The target is an orphan protein from Gammaproteobacteria, with the sequence: MITDITYQFESHTQASRFINELQHWDKQSVKAKLFAKSSMVKVSYEFDGKGFDYTCSDLDDLASAHKGAEY

The starting binder is a nanobody, numbered sequentially along its chain: EVQLVESGGGVVQPGGSLRLSCAASGSTSSIKRMYWYRQAAGIERELIATINRRGRARYVDSVKGRFTISRDNSENTMYLQMNSLRAEDTGLYYCAASVSSDGGSTEYWGQGTLVTVSS

The predicted pose of the binder on its target:
């Protein structure tokens, strides 16, 4: 299944650093889009529905490291 | 450390309703996201719903419009309201949580509660 998560950051700079880190991230098949509002990033990835969703958990941790939280 | 205990499972007729609960204890302030999974016989455990700390929920298509996940952070309890139950909803329902720590997050699981949809 395709999973979409939107993260809200305190600034454009923090959102930009998050999306830049995702581009170098070792996780496969994670796509990200920075919205025109400049402090939100929509992240999409495929999860097969089996076992624990570690991709979601890791994304939450990374967003938190950049002062972001799920919208 | 977090412990999760599910309850509310039982036997129900098709079209019926059940409400599952997942009570969390231990380091509950570190819980970020909570999940409901289910496992039918012969099938791997599958995700059905998730809810974040702010109460924003997501569902797989097979349960959308029928199931509602909610959480009460003051009671450290998550719920799954299951309506319009079908035979294919039969299975063992598990609660899971992601819990933050210094090095990232760790997952915790409950033991499961059995739901049987049968006439």
């Amino acid at each position: 299944m395709i999973t979409d998560i939107t993260y809200q950051f305190e600034s454009h700079t923090q959102a930009s650093r998050f999306i830049n880190e995702l581009q170098h991230w070792d996780k496969q098949s994670v796509k990200a889009k920075l919205f025109a509002k400049s402090s939100m990033v929509k992240v999409s990835y495929e999860f097969d529905g089996k076992g624990f969703d570690y991709t979601c958990s890791d994304l939450d941790d990374l967003a938190s490291a950049h002062k972001g939280a799920e919208y | 450390e977090v412990q999760l205990v599910e309850s509310g499972g039982g036997v129900v007729q098709p079209g019926g309703s059940l409400r599952l609960s997942c009570a969390a204890s231990g380091s509950t302030s570190s819980i970020k996201r909570m999940y409901w999974y289910r496992q039918a016989a012969g099938i791997e455990r599958e995700l059905i719903a998730t809810i974040n700390r702010r109460g924003r929920a997501r569902y797989v298509d097979s349960v959308k419009g029928r199931f509602t996940i909610s959480r009460d952070n003051s009671e450290n309890t998550m719920y799954l309201q299951m309506n319009s139950l079908r035979a294919e909803d039969t299975g063992l329902y598990y609660c899971a949580a992601s819990v933050s720590s210094d090095g990232g997050s760790t997952e915790y699981w409950g033991q499961g509660t059995l739901v049987t949809v049968s006439s």

All structures and outcomes here are computed predictions, and none has been checked by experiment.

Q: What does K32L + R33L, in the binder's CDR1 loop, do?

A: It is predicted to diminish binding sharply, so the starting design remains the baseline, the best design so far. There, K32 forms a salt bridge with target D61, while R33 pairs with target D60 and E70 and rests on C56. The mutant has no reliable placement, perhaps because leucines offer this acidic patch neither charge nor hydrogen bonds.

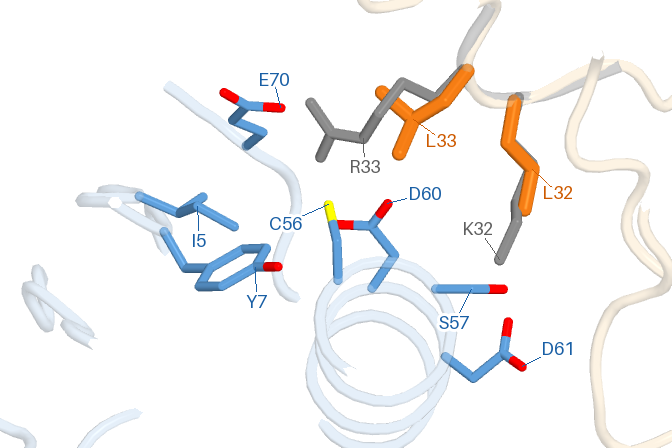
K32L + R33L overlaid on the baseline pose near target C56, D60, D61 and E70, with old side chains gray, new ones orange and target residues blue. The close-ups each come from a single predicted structure, whose polar contacts are dashed; the description keeps to bonds found in a majority of the models.

Q: How does E107->D in CDR3 fare?

A: Predicted binding is diminished. E107 lies against target F52 and Y54 and hydrogen-bonds to Y54. Aspartate keeps the charge but is a carbon shorter and may not reach as well, though its contacts cannot be modelled with confidence.

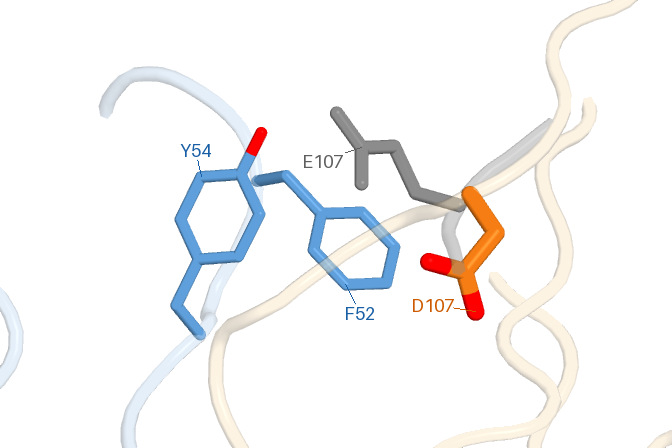
E107->D overlaid on the baseline pose beside target F52 and Y54.

Q: What about Y35->A + R56->N + S98->G, one replacement in each CDR?

A: This mutant is predicted to diminish binding, and its position on the target is uncertain. In the baseline, Y35 presses on target F52, whereas R56 only grazes target E70 and Y71, and S98 grazes target F52 and S57. Losing the tyrosine ring is a plausible cause, but the three effects cannot be separated.

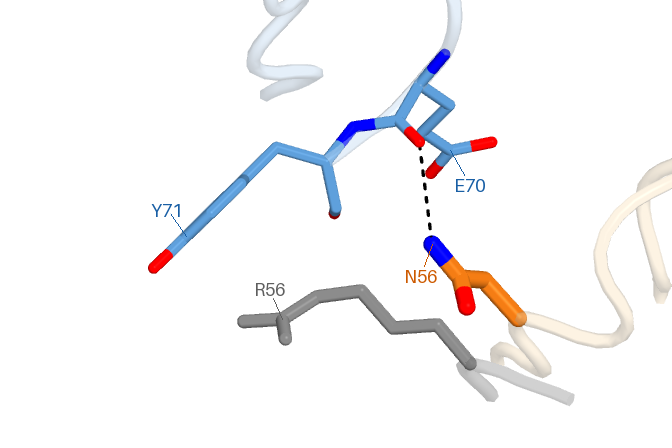
R56->N near target E70 and Y71.

Q: What happens with R33->Y + E107->P, in CDR1 and CDR3?

A: The pair is predicted to boost binding and becomes the baseline. Y33 gives up the salt bridges to target D60 and E70 and lies against C56 and S57. P107 still contacts target F52 and Y54, without the hydrogen bond.

Elsewhere, Y35 gains contact with target C56 and a hydrogen bond to the D53 backbone, and binder L47 reaches target M1. Binder R58 leaves target I5, and S105 stops bonding to target D61. Close-fitting rings may suit this surface better than charges, although neither replacement can be credited alone.

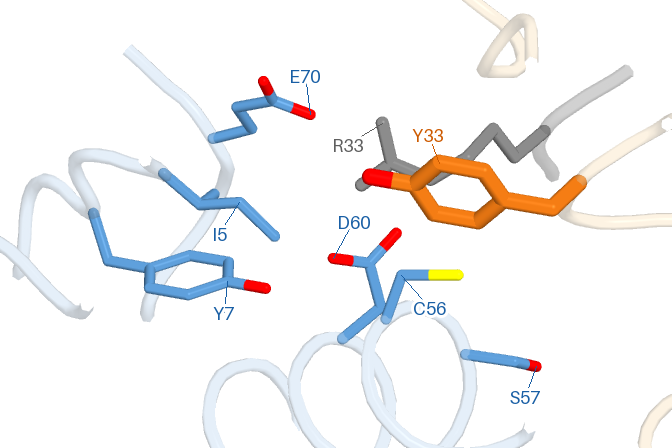
R33->Y among target C56, S57, D60 and E70.

Q: How does K32->S + R54->I + S105->T, spanning all three CDRs, compare?

A: It boosts predicted binding, and all three replacements are carried forward. S32 trades the salt bridge with target D61 for a hydrogen bond to S57. I54 loses arginine's bond to the target E70 backbone and has no lasting contact. T105 keeps serine's bonds to target S57 and D58 and adds packing against Y54, plausibly through its extra methyl group. Binder S100 also gains a bond to target S57, suggesting that small hydroxyl side chains suit this helix.

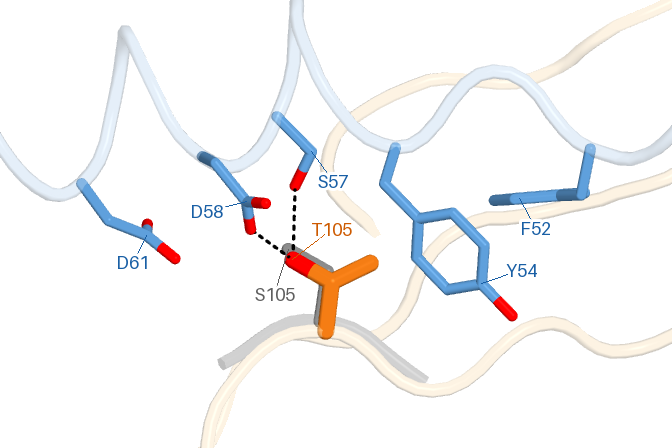
S105->T beside target Y54, S57 and D58.

Q: What follows from Y33->R + N52->H + S98->F?

A: Binding is predicted to diminish greatly, and no dependable complex emerges. The replacements remove the Y33 ring from target C56 and S57, alter CDR2's N52, which hydrogen-bonds to target E70, and enlarge S98, which touches target F52 and bonds to S57. Lost packing, crowding or both could be responsible.

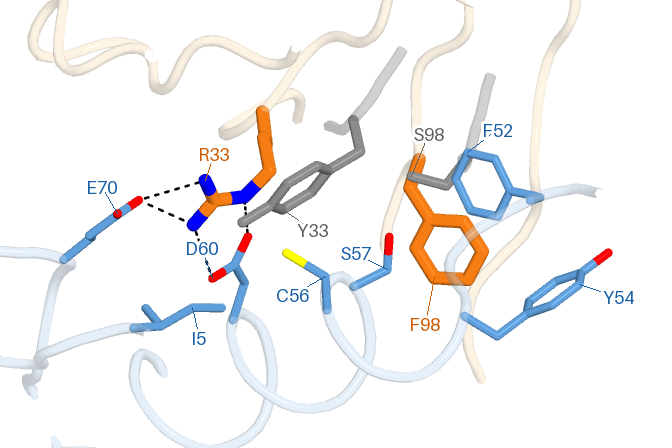
Y33->R + S98->F near target F52, C56, S57 and E70.

Q: What is the effect of A97->E + S100->F in CDR3?

A: The mutant is predicted to diminish binding. Position 97 only brushes target F52 with either side chain. F100 lies against target S57, D60 and D61, but gives up serine's hydrogen bonds to S57 and D61. Binder S32 also loses its bond to target S57, and I54 replaces R56 in packing against target E70. The added bulk seems a poor trade for the hydrogen bonds, though an extra negative charge near an acidic target may also matter.

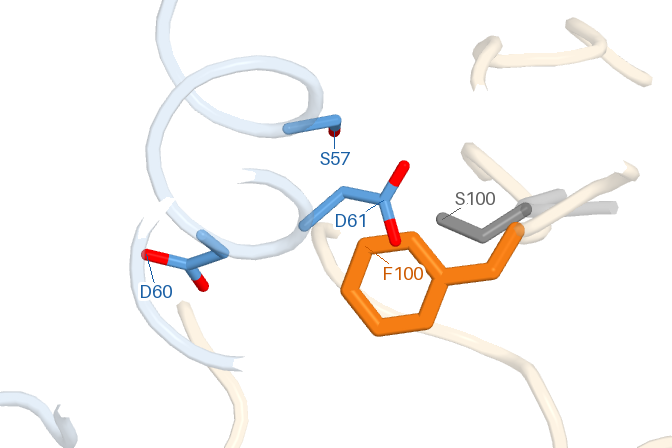
S100->F beside target S57, D60 and D61.

Q: And S100->H + T105->S, in the same loop?

A: Computed binding is diminished. H100 touches and hydrogen-bonds to target D61 but lacks serine's bond to S57. S105 keeps its bonds to target S57 and D58 while losing threonine's contact with Y54. Binder S32 also lets go of target S57, and A96 of target F52. A thinner network around target S57 may again be part of the cost.

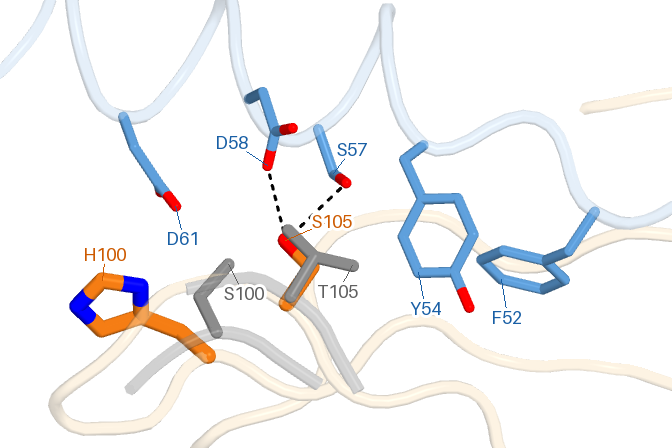
S100->H + T105->S near target Y54, S57, D58 and D61.

Q: What does Y33->S do by itself?

A: It is predicted to diminish binding severely, leaving no trustworthy pose. Serine retains a hydroxyl but lacks the ring that covers target C56 and S57. Since nothing else is replaced, this suggests that the baseline depends on a large side chain here.

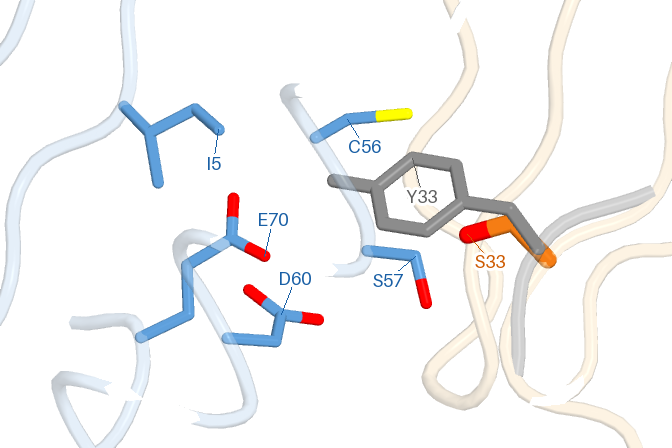
Y33->S overlaid on the baseline pose near target C56 and S57.

Q: How does R58->T in CDR2 turn out?

A: It is predicted to boost binding and joins the baseline. R58 contacts target M1 and T3, bonds to the D4 backbone and pairs with E70, whereas T58 keeps only the M1 contact. Binder I54 now rests on target E70 and T105 on target S57, while A96 loses target F52 and S98 loses its bond to target S57. These contacts do not readily explain the gain, though a smaller residue may let its neighbours settle.

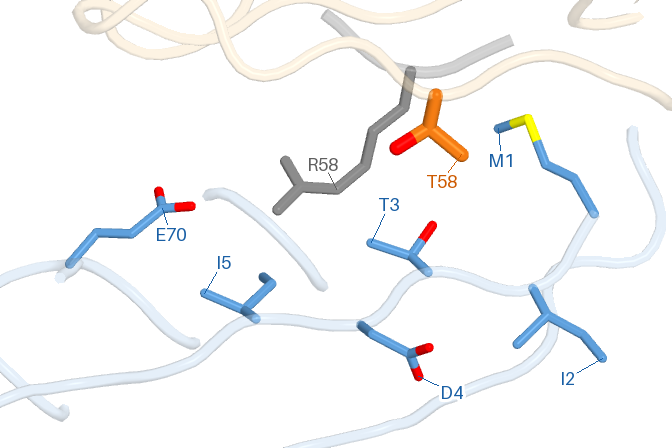
R58->T near target M1, T3, D4 and E70.

Q: What comes of T28->S + Y33->R + S100->Y?

A: Predicted binding is greatly diminished, and the mutant cannot be placed reliably. T28 in CDR1 has no stable target contact, so suspicion falls on losing Y33's packing against target C56 and S57 and S100's bonds to target S57 and D61.

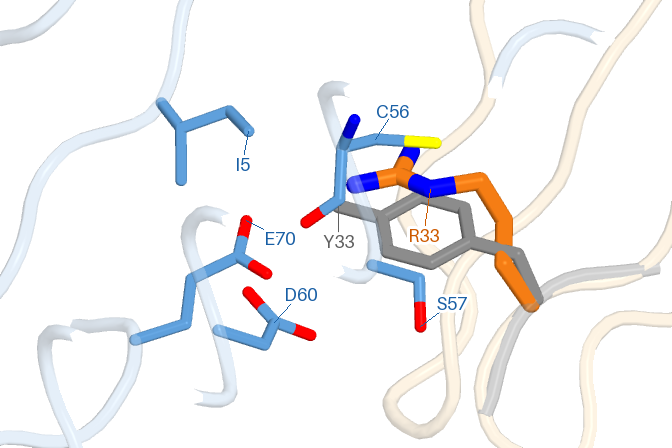
Y33->R overlaid on the baseline pose near target C56, S57, D60 and E70.

Q: What if CDR1 carries Y33->V + Y35->V?

A: This is predicted to diminish binding steeply, with no clear bound arrangement. Between them, the tyrosines cover target F52, C56 and S57, and Y35 bonds to the target D53 backbone. Valine is hydrophobic but probably too short to substitute, and its side chain cannot hydrogen-bond.

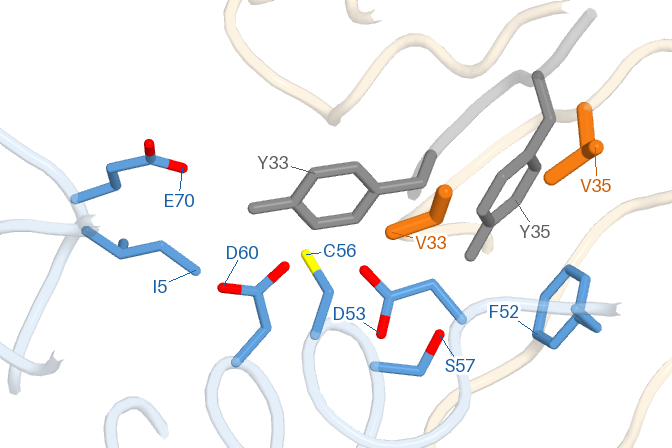
Y33->V + Y35->V near target F52, D53, C56 and S57.

Q: How does P107->I in CDR3 perform?

A: It strongly diminishes predicted binding. Proline sits against the rings of target F52 and Y54, while isoleucine's contacts remain unresolved. Hydrophobic character alone appears insufficient, and proline's compact shape or its restraint of the backbone may be what counts.

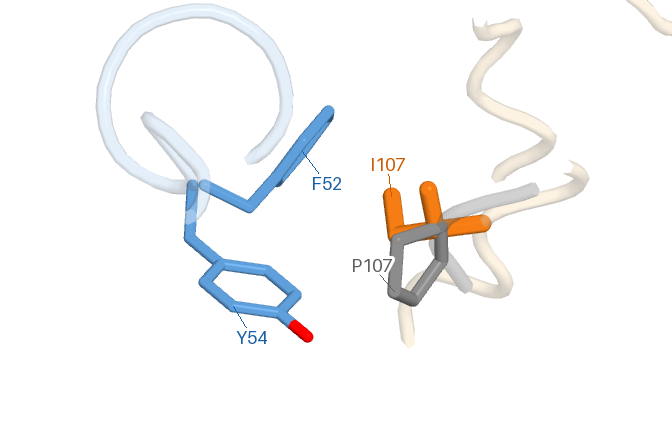
P107->I beside target F52 and Y54.

Q: What is the result of R56->W + T58->F + P107->R?

A: Binding is predicted to diminish drastically, and no convincing pose is found. The mutant removes R56's salt bridge to target E70, enlarges the residue beside target M1, and puts a long, charged side chain where proline meets target F52 and Y54. Any of these could contribute.

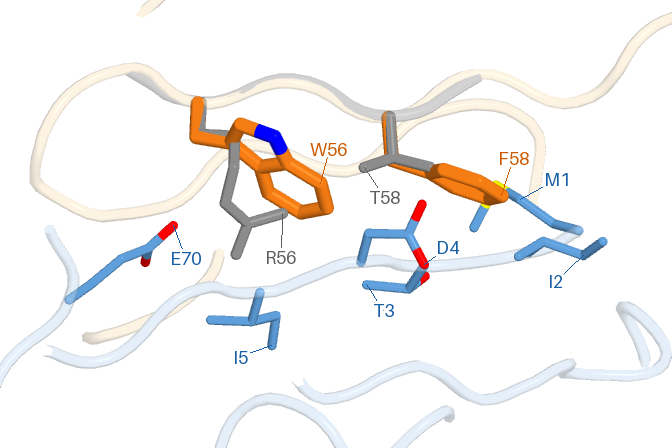
R56->W + T58->F overlaid on the baseline pose near target M1, I5 and E70.

Q: What about T50->A + I54->W in CDR2?

A: The pair is predicted to diminish binding by a wide margin. A50 loses threonine's faint touch on target M1, while W54 keeps isoleucine's contact with target E70 and extends to A69. Such modest contact changes do not account for so large a drop.

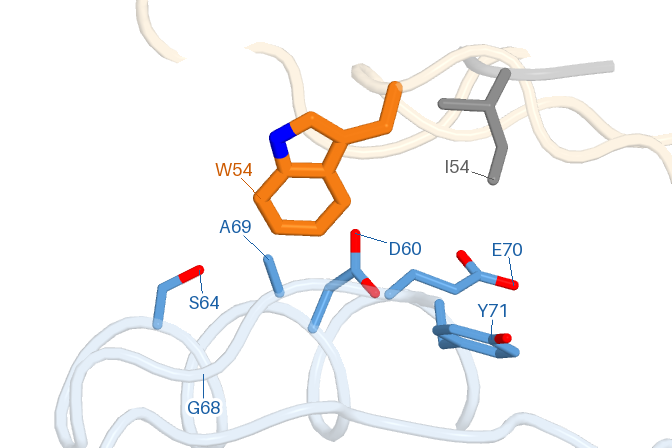
I54->W near target A69, E70 and Y71.

Q: How does R56->K in CDR2 affect the design?

A: Modelled binding is diminished. Arginine lies against target E70 and forms a salt bridge with it, but lysine only skims target E70 and Y71. The charge is unchanged, so arginine's reach and broad, flat tip probably matter.

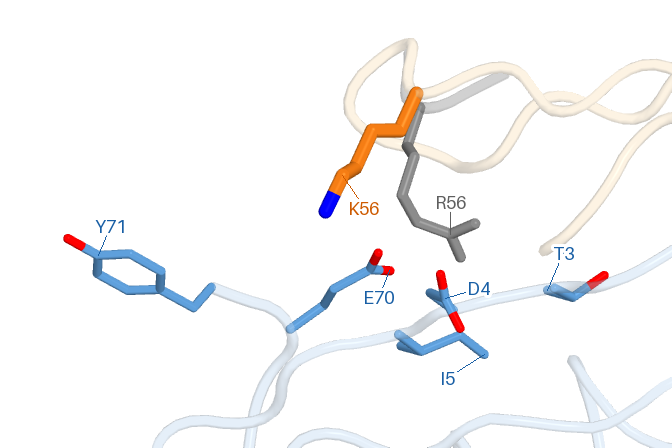
R56->K near target D4, I5, E70 and Y71.

Q: What does Y59->S in CDR2 do?

A: Predicted binding is essentially unchanged, and the baseline keeps Y59. Either side chain makes only glancing contact with target M1, so the ring seems to contribute little to the interface.

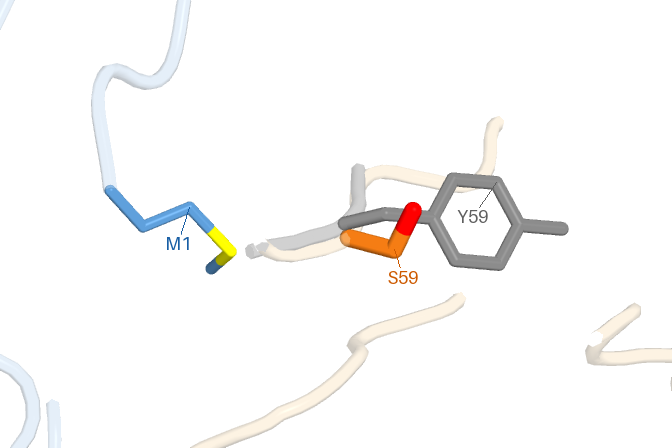
Y59->S beside target M1.

Q: How does R56->F + S98->N fare?

A: It is predicted to diminish binding heavily, leaving the complex poorly defined. Phenylalanine cannot reproduce R56's salt bridge with target E70, and asparagine may fit badly where S98 meets target F52. The first reading agrees with the lysine mutant, but neither replacement is isolated here.

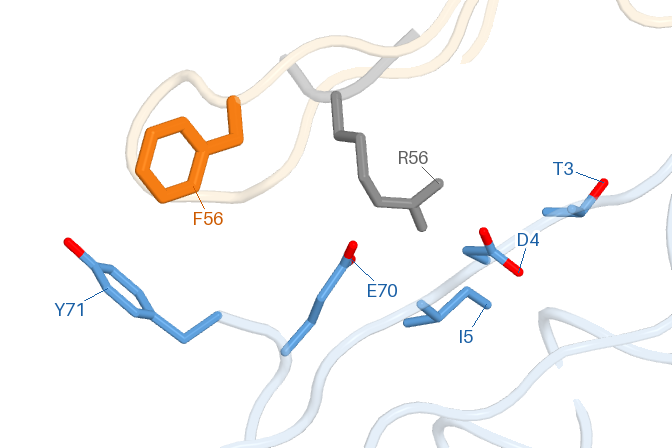
R56->F near target D4, I5, E70 and Y71.

Q: What happens with N52->S in CDR2?

A: It is predicted to boost binding and is kept. Asparagine and serine both hydrogen-bond to target E70, so the contacts leave the gain unexplained. The smaller side chain may simply make that bond more comfortably.

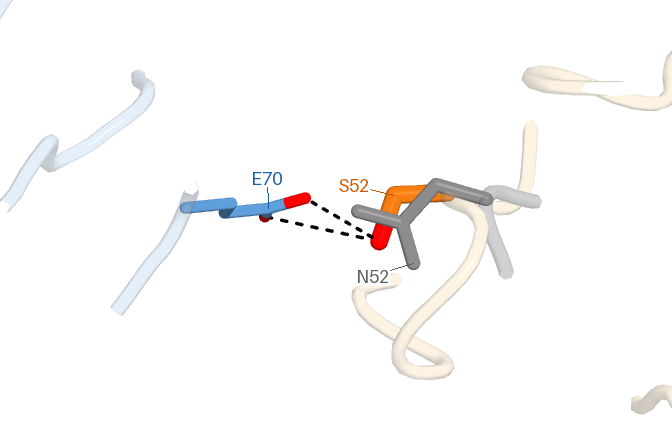
N52->S beside target E70.

The best design overall carries K32->S + R33->Y + N52->S + R54->I + R58->T + S105->T + E107->P, which together are predicted to boost binding greatly over the start. Its sequence is: EVQLVESGGGVVQPGGSLRLSCAASGSTSSISYMYWYRQAAGIERELIATISRIGRATYVDSVKGRFTISRDNSENTMYLQMNSLRAEDTGLYYCAASVSSDGGTTPYWGQGTLVTVSS

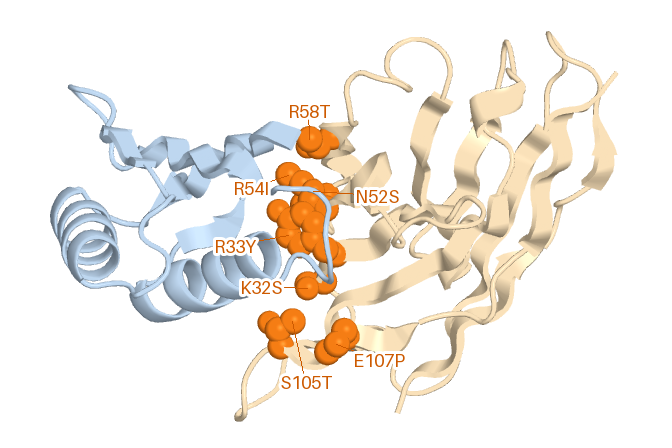
The final complex, with the target pale blue, the binder pale orange and side chains that differ from the start as orange spheres.

For this target, the predictions favor rings against the surface formed by its F52, Y54 and C56. In the confidently modelled final complex, binder Y33, Y35, P107 and W109 cover this patch, with single replacements supporting Y33 and P107 most directly. Framework residues that were never varied extend the interface: Y37 bonds to the backbone of target G51 and D53, L47 bonds to that of target G49, and L47 and V60 contact target M1.

Around target S57, D58 and D61, the predictions favor small hydroxyl side chains, namely binder S32, S100 and T105, although that evidence comes from combined replacements. At target E70 they favor arginine at binder position 56 for the salt bridge and serine at 52 for a hydrogen bond, with I54 alongside. At position 58, beside target M1, threonine is preferred to another arginine.

The predictions argue against shrinking Y33, exchanging P107 for isoleucine or substituting even lysine for R56. Less directly, they disfavor small residues at binder position 35 and bulky ones at 98 and 100. Acidic as this site is, extra salt bridges do not guarantee stronger predicted binding, and the favored design gives up several while keeping close packing and short hydrogen-bonding side chains.